The binder, a 92-residue miniprotein, laid two helices across the strands and N-terminal segment of its target, a TonB C-terminal domain-containing protein from Tenacibaculum piscium. All structures and changes in binding described here came from computation, not measurement.

Target sequence: MKIIVSFAQVDEVPSFPSKQENADAFDDFNEKMTDHIDANLIYPSDATIHKLKGIVAVNFIIDINGDIKSIKASCENSAILEEESIRIITLLPKFIPGKHNGNKVNVFYSFQMDFH

Starting binder: QNLKDRVIAIIIDIIQDYIEENGLEFESDEDEEEFIVETMHMFDYIIETKDGEVELKYKNEVVEVDPDDDDEEIYEEVEDIVEAIIEEVLSQ

The predicted pose of the binder on its target:
């Protein structure tokens, strides 16, 4: 029995508690994720006034309770951007869990956070 | 679904297939989840190229996946690099 299904393959994706019933669930989740990031993103800087920029690869699990587990962030040469990405993910609300074959399932979510 | 999403889904399947086929046992479902996520995290990168391919890198191994490949072809193309990572995670 699969313990994890990817977001792209799960029958019913997880959703934000704010999801409107008539919205396409896949598009709604990604749009609200983008909105969450935009609302909470803070450009870290070094000891100067320059913004740190880069793309952070972010992975996490949305479990059967809708809780986020196993957050990993990877950014070439910037632990500071990795830490900021993780902070933003920790601010996410509790989700409505995904379902696969009619059962709640752990869902693997992967995306890139762009500090541009 | 874009090609990168398909590749990630297939990598998740390869890891879970490896666990089952090799009889790997974990103390909890949470330990198994962490193993899967850690294995995924070990890639140096998984990116979409400008030509619409997906490139995966781990150490000296580089694999490119063509958008025209079906899921069975993708599975076969990436299986060896995924198994190399699994073996590294298990050795730690």
């Amino acid at each position: 029995m699969k313990i994890i299904v990817s977001f792209a393959q799960v029958d019913e994706v997880p959703s934000f508690p704010s999801k409107q019933e008539n919205a396409d669930a896949f598009d709604d989740f990604n749009e609200k994720m983008t909105d969450h990031i935009d609302a909470n993103l803070i450009y870290p800087s070094d000891a100067t006034i320059h913004k740190l920029k880069g793309i952070v690869a972010v992975n996490f699990i949305i479990d059967i309770n809708g809780d986020i587990k196993s957050i990993k962030a990877s950014c070439e040469n910037s632990a500071i951007l990795e830490e900021e990405s993780i902070r933003i993910i920790t601010l996410l609300p509790k989700f409505i869990p995904g379902k696969h074959n009619g059962n709640k399932v752990n869902v693997f979510y992967s995306f890139q956070m762009d500090f541009h | 679904q874009n090609l990168k999403d398909r590749v990630i889904a297939i990598i998740i399947d390869i890891i879970q297939d490896y666990i089952e086929e090799n009889g790997l046992e974990f103390e909890s479902d949470e330990d198994e989840e962490e193993f899967i996520v850690e294995t995924m995290h070990m890639f140096d990168y998984i990116i979409e190229t400008k030509d619409g391919e997906v490139e995966l890198k781990y150490k000296n191994e580089v694999v490119e996946v063509d958008p025209d490949d079906d899921d069975e072809e993708i599975y076969e193309e990436v299986e060896d690099i995924v198994e190399a990572i699994i073996e590294e995670v298990l050795s730690q």

Every swap was made in the binder, and each mutant was compared with its parent, the best design up to that point.

The first mutant carried isoleucine in place of Glu33, which touched target Ile4 and hydrogen-bonded to target Asn106, and asparagine in place of His41, which lay against target Lys72 and Ser74. Predicted binding was improved, and both swaps were kept. Ile33 met target Ile3, Ile4 and Asn106, while Asn41 still touched target Lys72. A nonpolar side chain plausibly suited the target's isoleucines, although neither swap was tested alone.

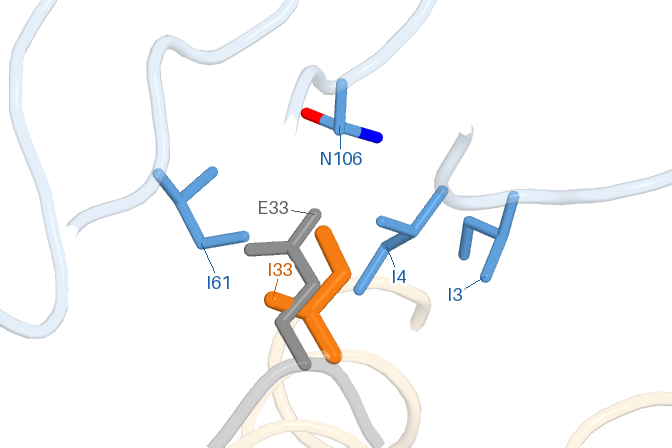
Isoleucine (orange) in place of Glu33 (gray) is shown with target Ile3, Ile4, Ile61 and Asn106 (blue). Only one of the repeated predictions is pictured each time, with dashes for its possible hydrogen bonds; only those that persist from model to model count as bonds in the text.

Aspartate was tried in place of Ala9, which rested against target Gln9. The calculation strongly disfavored it. Asp9 gained a hydrogen bond to target Ser6, but binder Gln1 lost its bond to the backbone of target Ala8. The site probably had little room for a larger side chain.

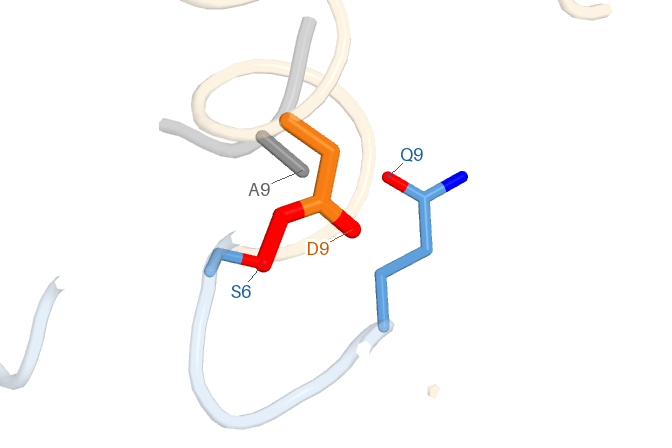
Aspartate in place of Ala9 appears beside target Ser6 and Gln9.

Next came tyrosine in place of Lys4, which only grazed target Gln112. This swap was expected to enhance affinity and was carried forward. Tyr4 hydrogen-bonded to target Ser110, and binder Asn41 gained a bond to target Asn59. The rigid ring may have positioned a polar group better than the flexible lysine could.

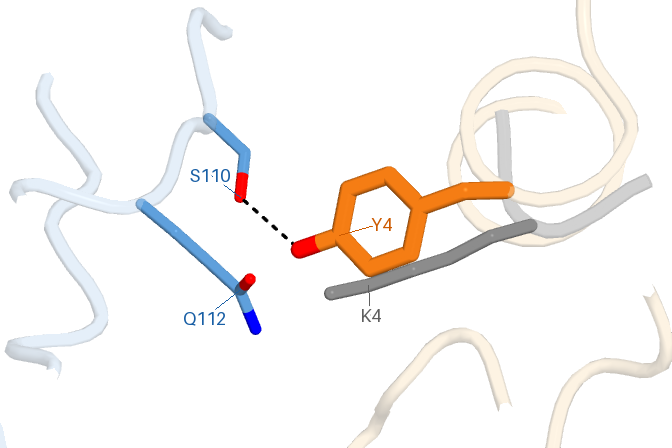
Tyrosine in place of Lys4 is shown with target Ser110 and Gln112.

One mutant combined methionine in place of Gln1 and isoleucine in place of Asp5, both on target Ala8; phenylalanine in place of Ile12, on target Ile4, Ser6 and Phe108; and methionine in place of Val37, on target Ile61 and Ser70. It was far inferior by the score. Phe12 additionally reached target Val5, Met37 traded target Ser70 for Phe108, and binder Gln16 lost its hydrogen bond to the backbone of target Ile3. Added bulk may have displaced the helices.

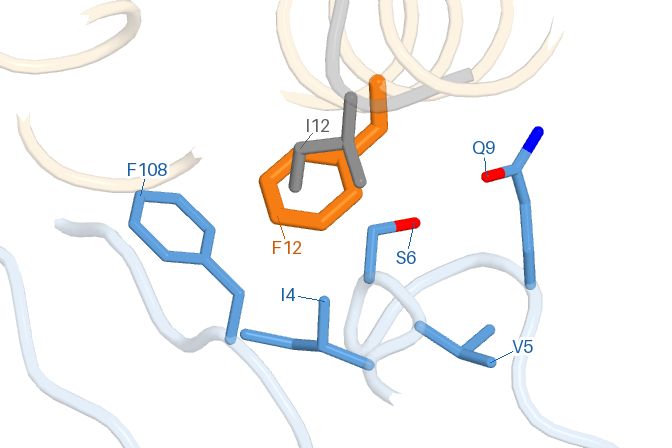
Phenylalanine in place of Ile12 is drawn with target Ile4, Val5, Ser6 and Phe108.

Threonine in place of Asp5, which touched target Ala8, was paired with glutamate in place of Asp29, which touched target Ile3. Predicted binding was reduced. Both contacts persisted, and the distant bond between binder Asn41 and target Asn59 was lost, leaving no clear local explanation.

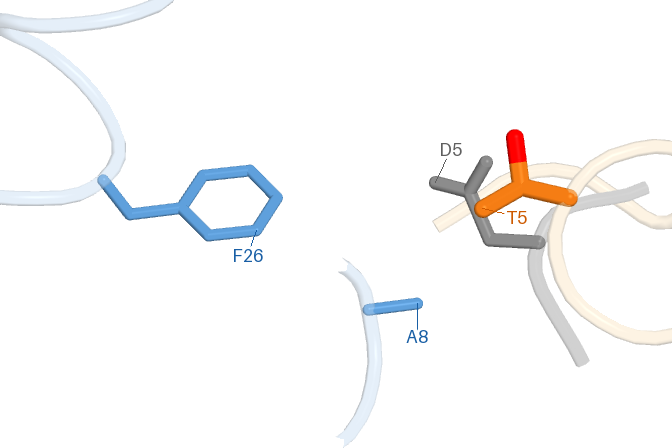
Threonine in place of Asp5 appears with target Ala8 and Phe26.

Another mutant had asparagine in place of Asp5, on target Ala8; glutamate in place of Gln16, which hydrogen-bonded to the backbone of target Ile3 and Ile4; isoleucine in place of Val37, on target Ile61 and Ser70; and leucine in place of Met40, on target Phe108. The set was predicted to impair binding severely. Glu16 and Leu40 preserved their contacts, but Asn5 left target Ala8, Ile37 traded target Ser70 for Phe108, and binder Asn41 lost its bond to target Asn59. Several small shifts may have added up.

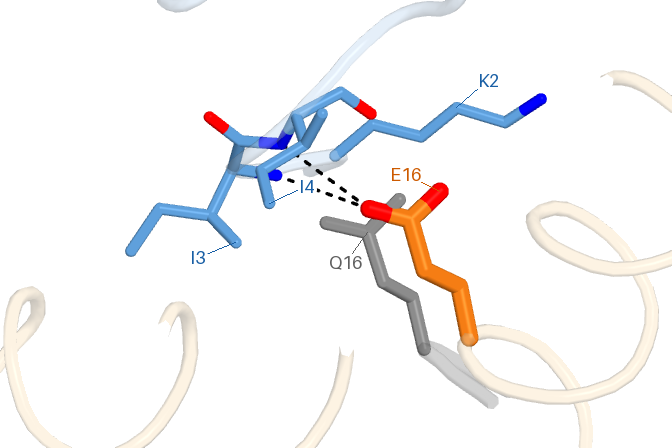
Glutamate in place of Gln16 is shown with target Lys2, Ile3 and Ile4.

Leucine in place of Ile8, which contacted target Phe108, was tested with threonine in place of Ile36, which contacted target Ile4. The pair was disfavored by the calculation. Leu8 only brushed the target, and although Thr36 kept its partner, binder Gln16 lost both bonds to the target backbone. Looser nonpolar packing was a possible cause.

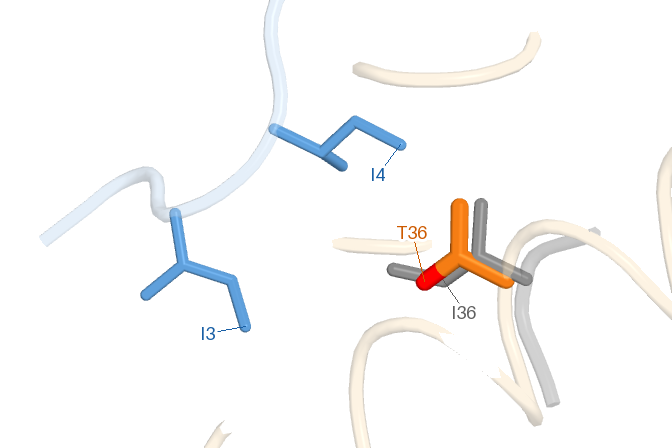
Threonine in place of Ile36 appears beside target Ile3 and Ile4.

Valine went in place of Ala9, next to target Gln9, and phenylalanine in place of Val37, next to target Ile61 and Ser70. Predicted binding was sharply reduced. Val9 kept its partner and Phe37 spread over a patch that included target Asn59, Lys72 and Phe108, but binder Ile12 lost target Ile4. The broader contact may have reflected crowding more than fit.

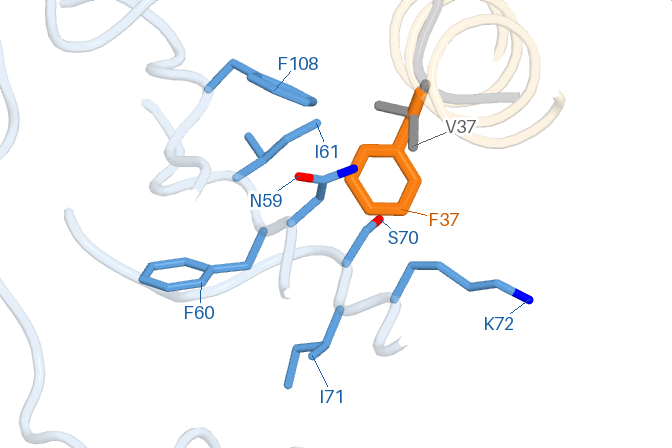
Phenylalanine in place of Val37 is drawn among target Asn59, Ile61, Ser70, Lys72 and Phe108.

Methionine in place of Gln1, which bonded to the backbone of target Ala8, accompanied phenylalanine in place of Tyr4, which bonded to target Ser110. This mutant was inferior by the score. Both new residues touched the same partners without hydrogen bonds. That suggested a role for the tyrosine hydroxyl, though the two swaps could not be separated.

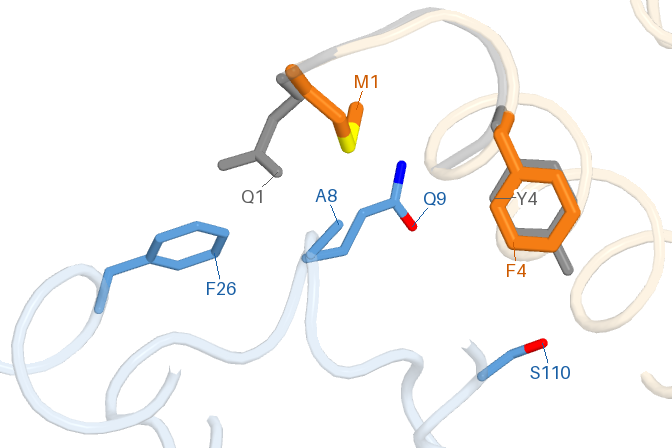
Methionine in place of Gln1 and phenylalanine in place of Tyr4 appear with target Ala8, Gln9, Phe26 and Ser110.

The next mutant held phenylalanine in place of Gln16, bonded to the backbone of target Ile3 and Ile4, and methionine in place of Asn41, bonded to target Asn59. It was expected to reduce affinity greatly. Phe16 lay against target Lys2 and Ile4, and Met41 against target Asn59 and Lys72. Nonpolar contact apparently did not make up for the lost hydrogen bonds.

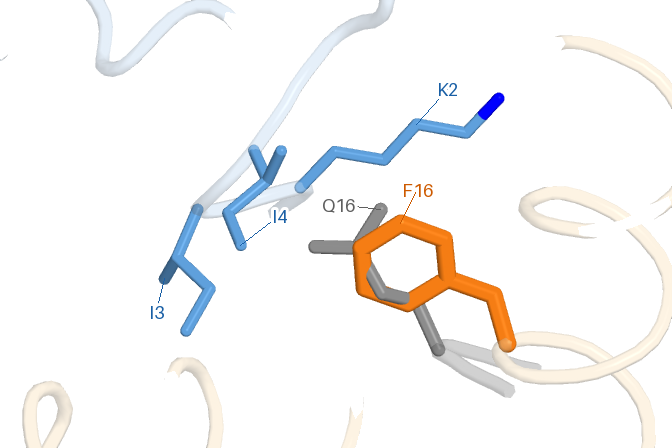
Phenylalanine in place of Gln16 is shown with target Lys2, Ile3 and Ile4.

Phenylalanine in place of the backbone-bonding Gln16 was also combined with tryptophan in place of Glu32, on target Ile3; valine in place of Met40, on target Phe108; and aspartate in place of Asn41, on target Asn59 and Lys72. The calculation heavily disfavored the combination. Trp32 and Val40 kept their partners, Asp41 bonded to target Ser74 instead of Asn59, and Phe16 touched only target Lys2. The missing backbone bonds again probably contributed.

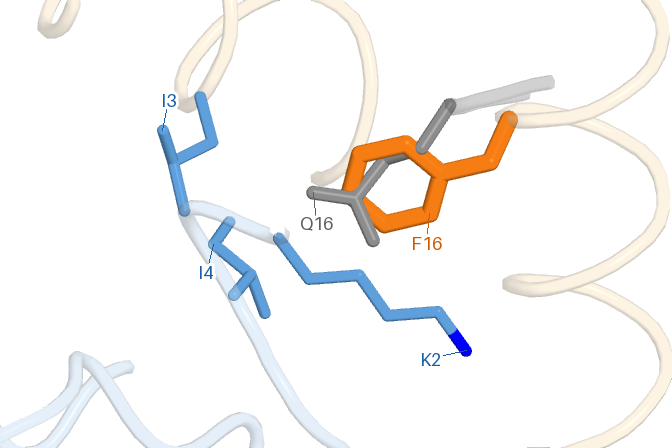
Target Lys2, Ile3 and Ile4 are drawn around phenylalanine in place of Gln16.

Methionine was introduced in place of both Gln16, which touched target Lys2 and bonded to the adjoining backbone, and Ile33, which touched target Ile3, Ile4 and Asn106. The swaps were predicted to impair binding. Met33 retained those neighbors, whereas Met16 met target Lys2 and Ile4 without hydrogen bonds, perhaps the greater cost.

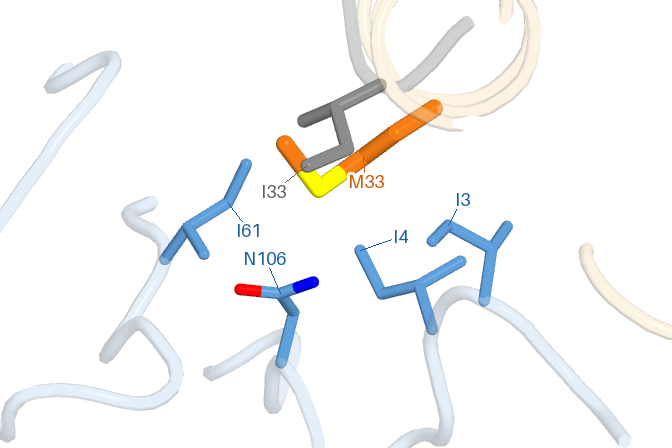
Methionine in place of Ile33 appears with target Ile3, Ile4, Ile61 and Asn106.

Isoleucine in place of Ala9, beside target Gln9, came with glutamate in place of Asp13, which formed a salt bridge with target Lys2. By the score, the mutant was markedly inferior. Ile9 touched target Ala8 and Gln9, while Glu13 made no lasting contact despite its conserved charge. Either crowding or the broken bridge could have been responsible.

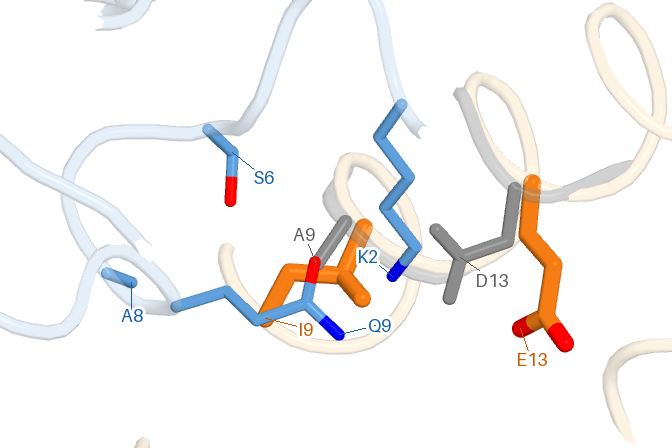
Isoleucine in place of Ala9 and glutamate in place of Asp13 are shown with target Lys2, Ser6, Ala8 and Gln9.

A further mutant carried aspartate in place of Gln1, on target Ala8; leucine in place of Ala9, on target Gln9; valine in place of Ile36, on target Ile4; and glycine in place of Val37, on target Ile61 and Ser70. Predicted binding was greatly reduced. Leu9 extended to target Ser6 and Val36 kept its partner, but Asp1 and Gly37 scarcely reached the target. Glycine may have left a gap and weakened the helix, compounding the bulk at binder position 9.

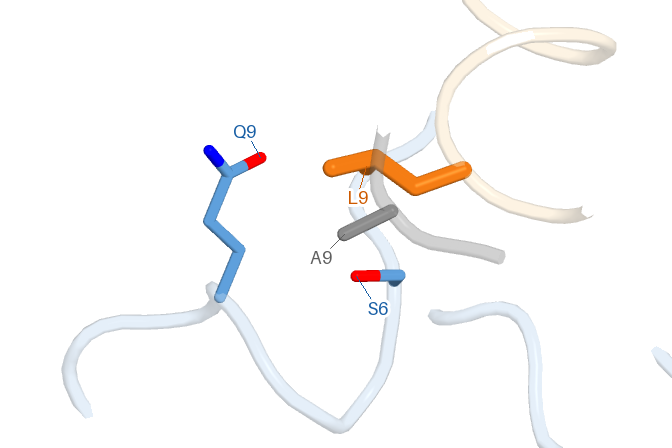
Leucine in place of Ala9 is drawn with target Ser6 and Gln9.

Glutamine in place of Ala9, on target Gln9, was joined by tyrosine in place of Asp13, bridged to target Lys2; threonine in place of Gln16, bonded to the target backbone; and methionine in place of Glu32, on target Ile3. These swaps were strongly disfavored by the calculation. The binder could not be placed reliably, so contacts offered no explanation.

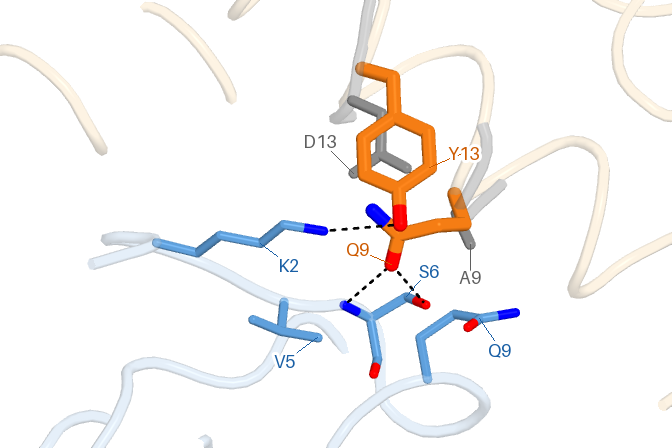
Glutamine in place of Ala9 and tyrosine in place of Asp13 appear with target Lys2, Val5, Ser6 and Gln9.

Tyrosine in place of Gln16, which touched target Lys2 and bonded to the adjoining backbone, was tested with leucine in place of Asp44, arginine in place of Tyr45 and serine in place of Glu48, three residues without stable target contacts. The mutant was superior by the score and became the parent. Tyr16 kept the backbone bonds, presumably through the hydroxyl that phenylalanine lacked, and lay against target Lys2 and Ile4. Leu44 covered target Ala57, Asn59 and Ser110, and its backbone bonded to target Gln112. Arg45 reached target Ser74, while Ser48 stayed unengaged. The enlarged interface probably helped, but no single swap could be credited.

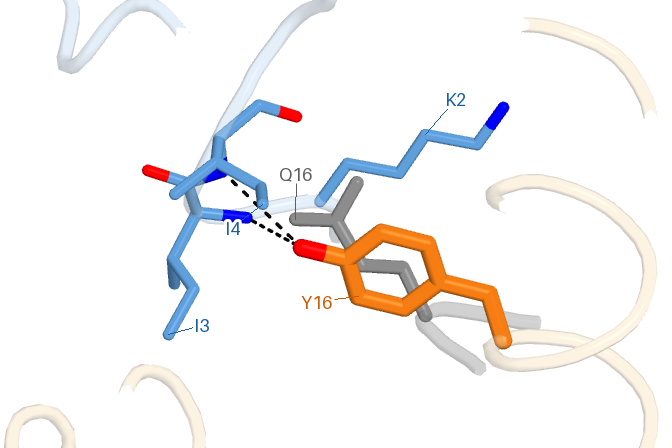
Tyrosine in place of Gln16 is shown with target Lys2, Ile3 and Ile4.

This parent received valine in place of Ile8, on target Phe108; aspartate in place of Glu34, bonded to target Ser70 and Lys72; leucine in place of Ile36, on target Ile4; and isoleucine in place of Leu44, on target Ala57, Asn59 and Ser110. Together they were expected to reduce affinity. Val8 and Leu36 held their partners, but Asp34 lost its bonds and Ile44 merely grazed target Ser74. Side-chain length and branching seemed to matter even where chemistry was conserved.

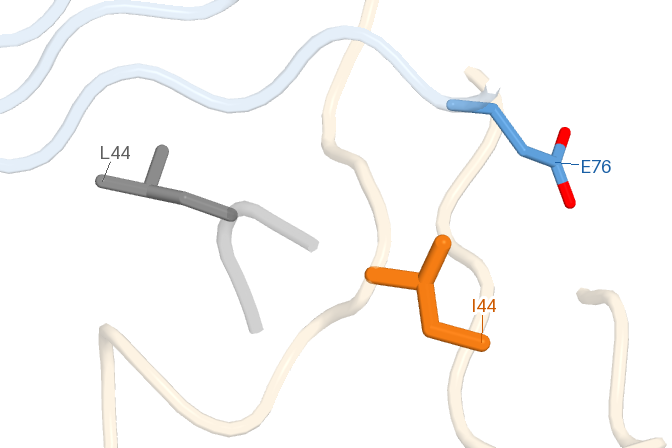
Isoleucine in place of Leu44 is drawn with target Glu76, the old binder overlaid on the new pose.

Arginine was put in place of Gln1, which in this parent simply rested on target Ala8. Predicted binding was essentially unchanged, and the parent was retained. Arg1 bonded to the backbone of target Ala8 and touched target Phe26. The cost of ordering a flexible terminus may have offset these gains.

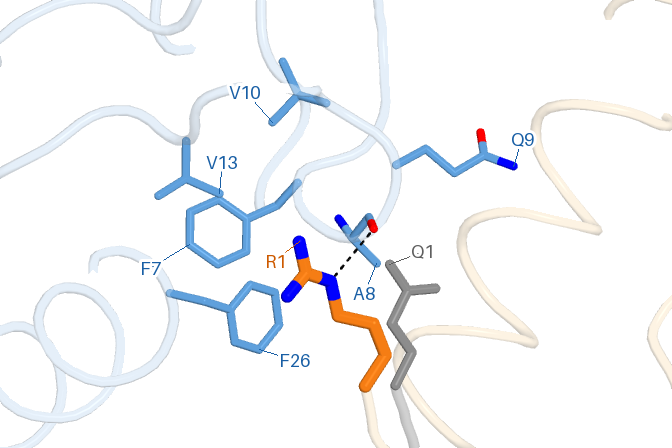
Arginine in place of Gln1 appears with target Phe7, Ala8, Gln9 and Phe26.

Lysine was tested in place of Ile33, which sat among target Ile3, Ile4 and Ile61. The swap was predicted to impair binding severely. Lys33 still touched target Ile3 and Ile4 but lost Ile61, and its charge was probably ill suited to this nonpolar cluster.

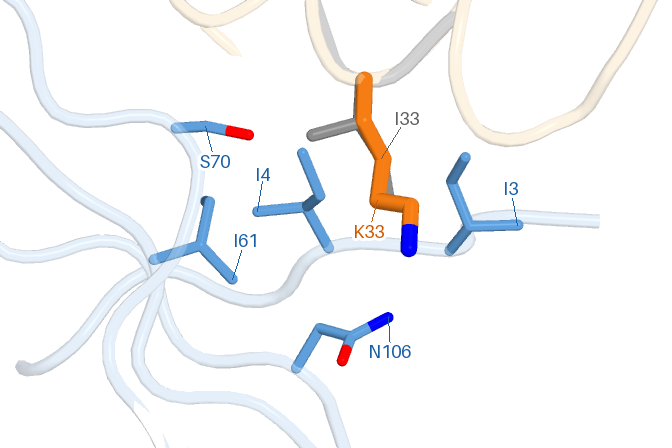
Lysine in place of Ile33 is shown with target Ile3, Ile4, Ile61, Ser70 and Asn106.

The best design overall had acquired Tyr4, Tyr16, Ile33, Asn41, Leu44, Arg45 and Ser48. It was far superior to the starting binder by the score, and its interface was predicted with confidence.

Final binder: QNLYDRVIAIIIDIIYDYIEENGLEFESDEDEIEFIVETMNMFLRIISTKDGEVELKYKNEVVEVDPDDDDEEIYEEVEDIVEAIIEEVLSQ

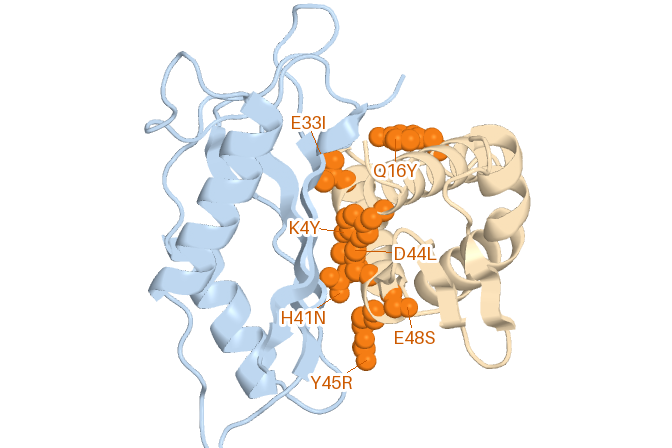
The final complex is shown with the target in pale blue, the binder in pale orange and the side chains that differ from the start as orange spheres.

Taken together, the predictions favored a nonpolar center of moderately sized side chains: binder Ile33 and Ile36 on the target's N-terminal isoleucines, Val37 on target Ile61, and binder Ile8, Ile12 and Met40 on target Phe108, with Leu44 extending the cover to target Ala57. Around it they favored polar groups of suitable reach, pairing binder Tyr4 with target Ser110, Tyr16 with the backbone of target Ile3 and Ile4, Asn41 with target Asn59, Asp13 with target Lys2, and Glu34 with target Lys72. They disfavored charge at binder position 33, every larger replacement tried for Ala9, glycine or added bulk at 37, and side chains unable to hydrogen-bond at 16. Single swaps supported these preferences only at positions 4, 9 and 33; the rest were inferred from combined swaps and modelled contacts.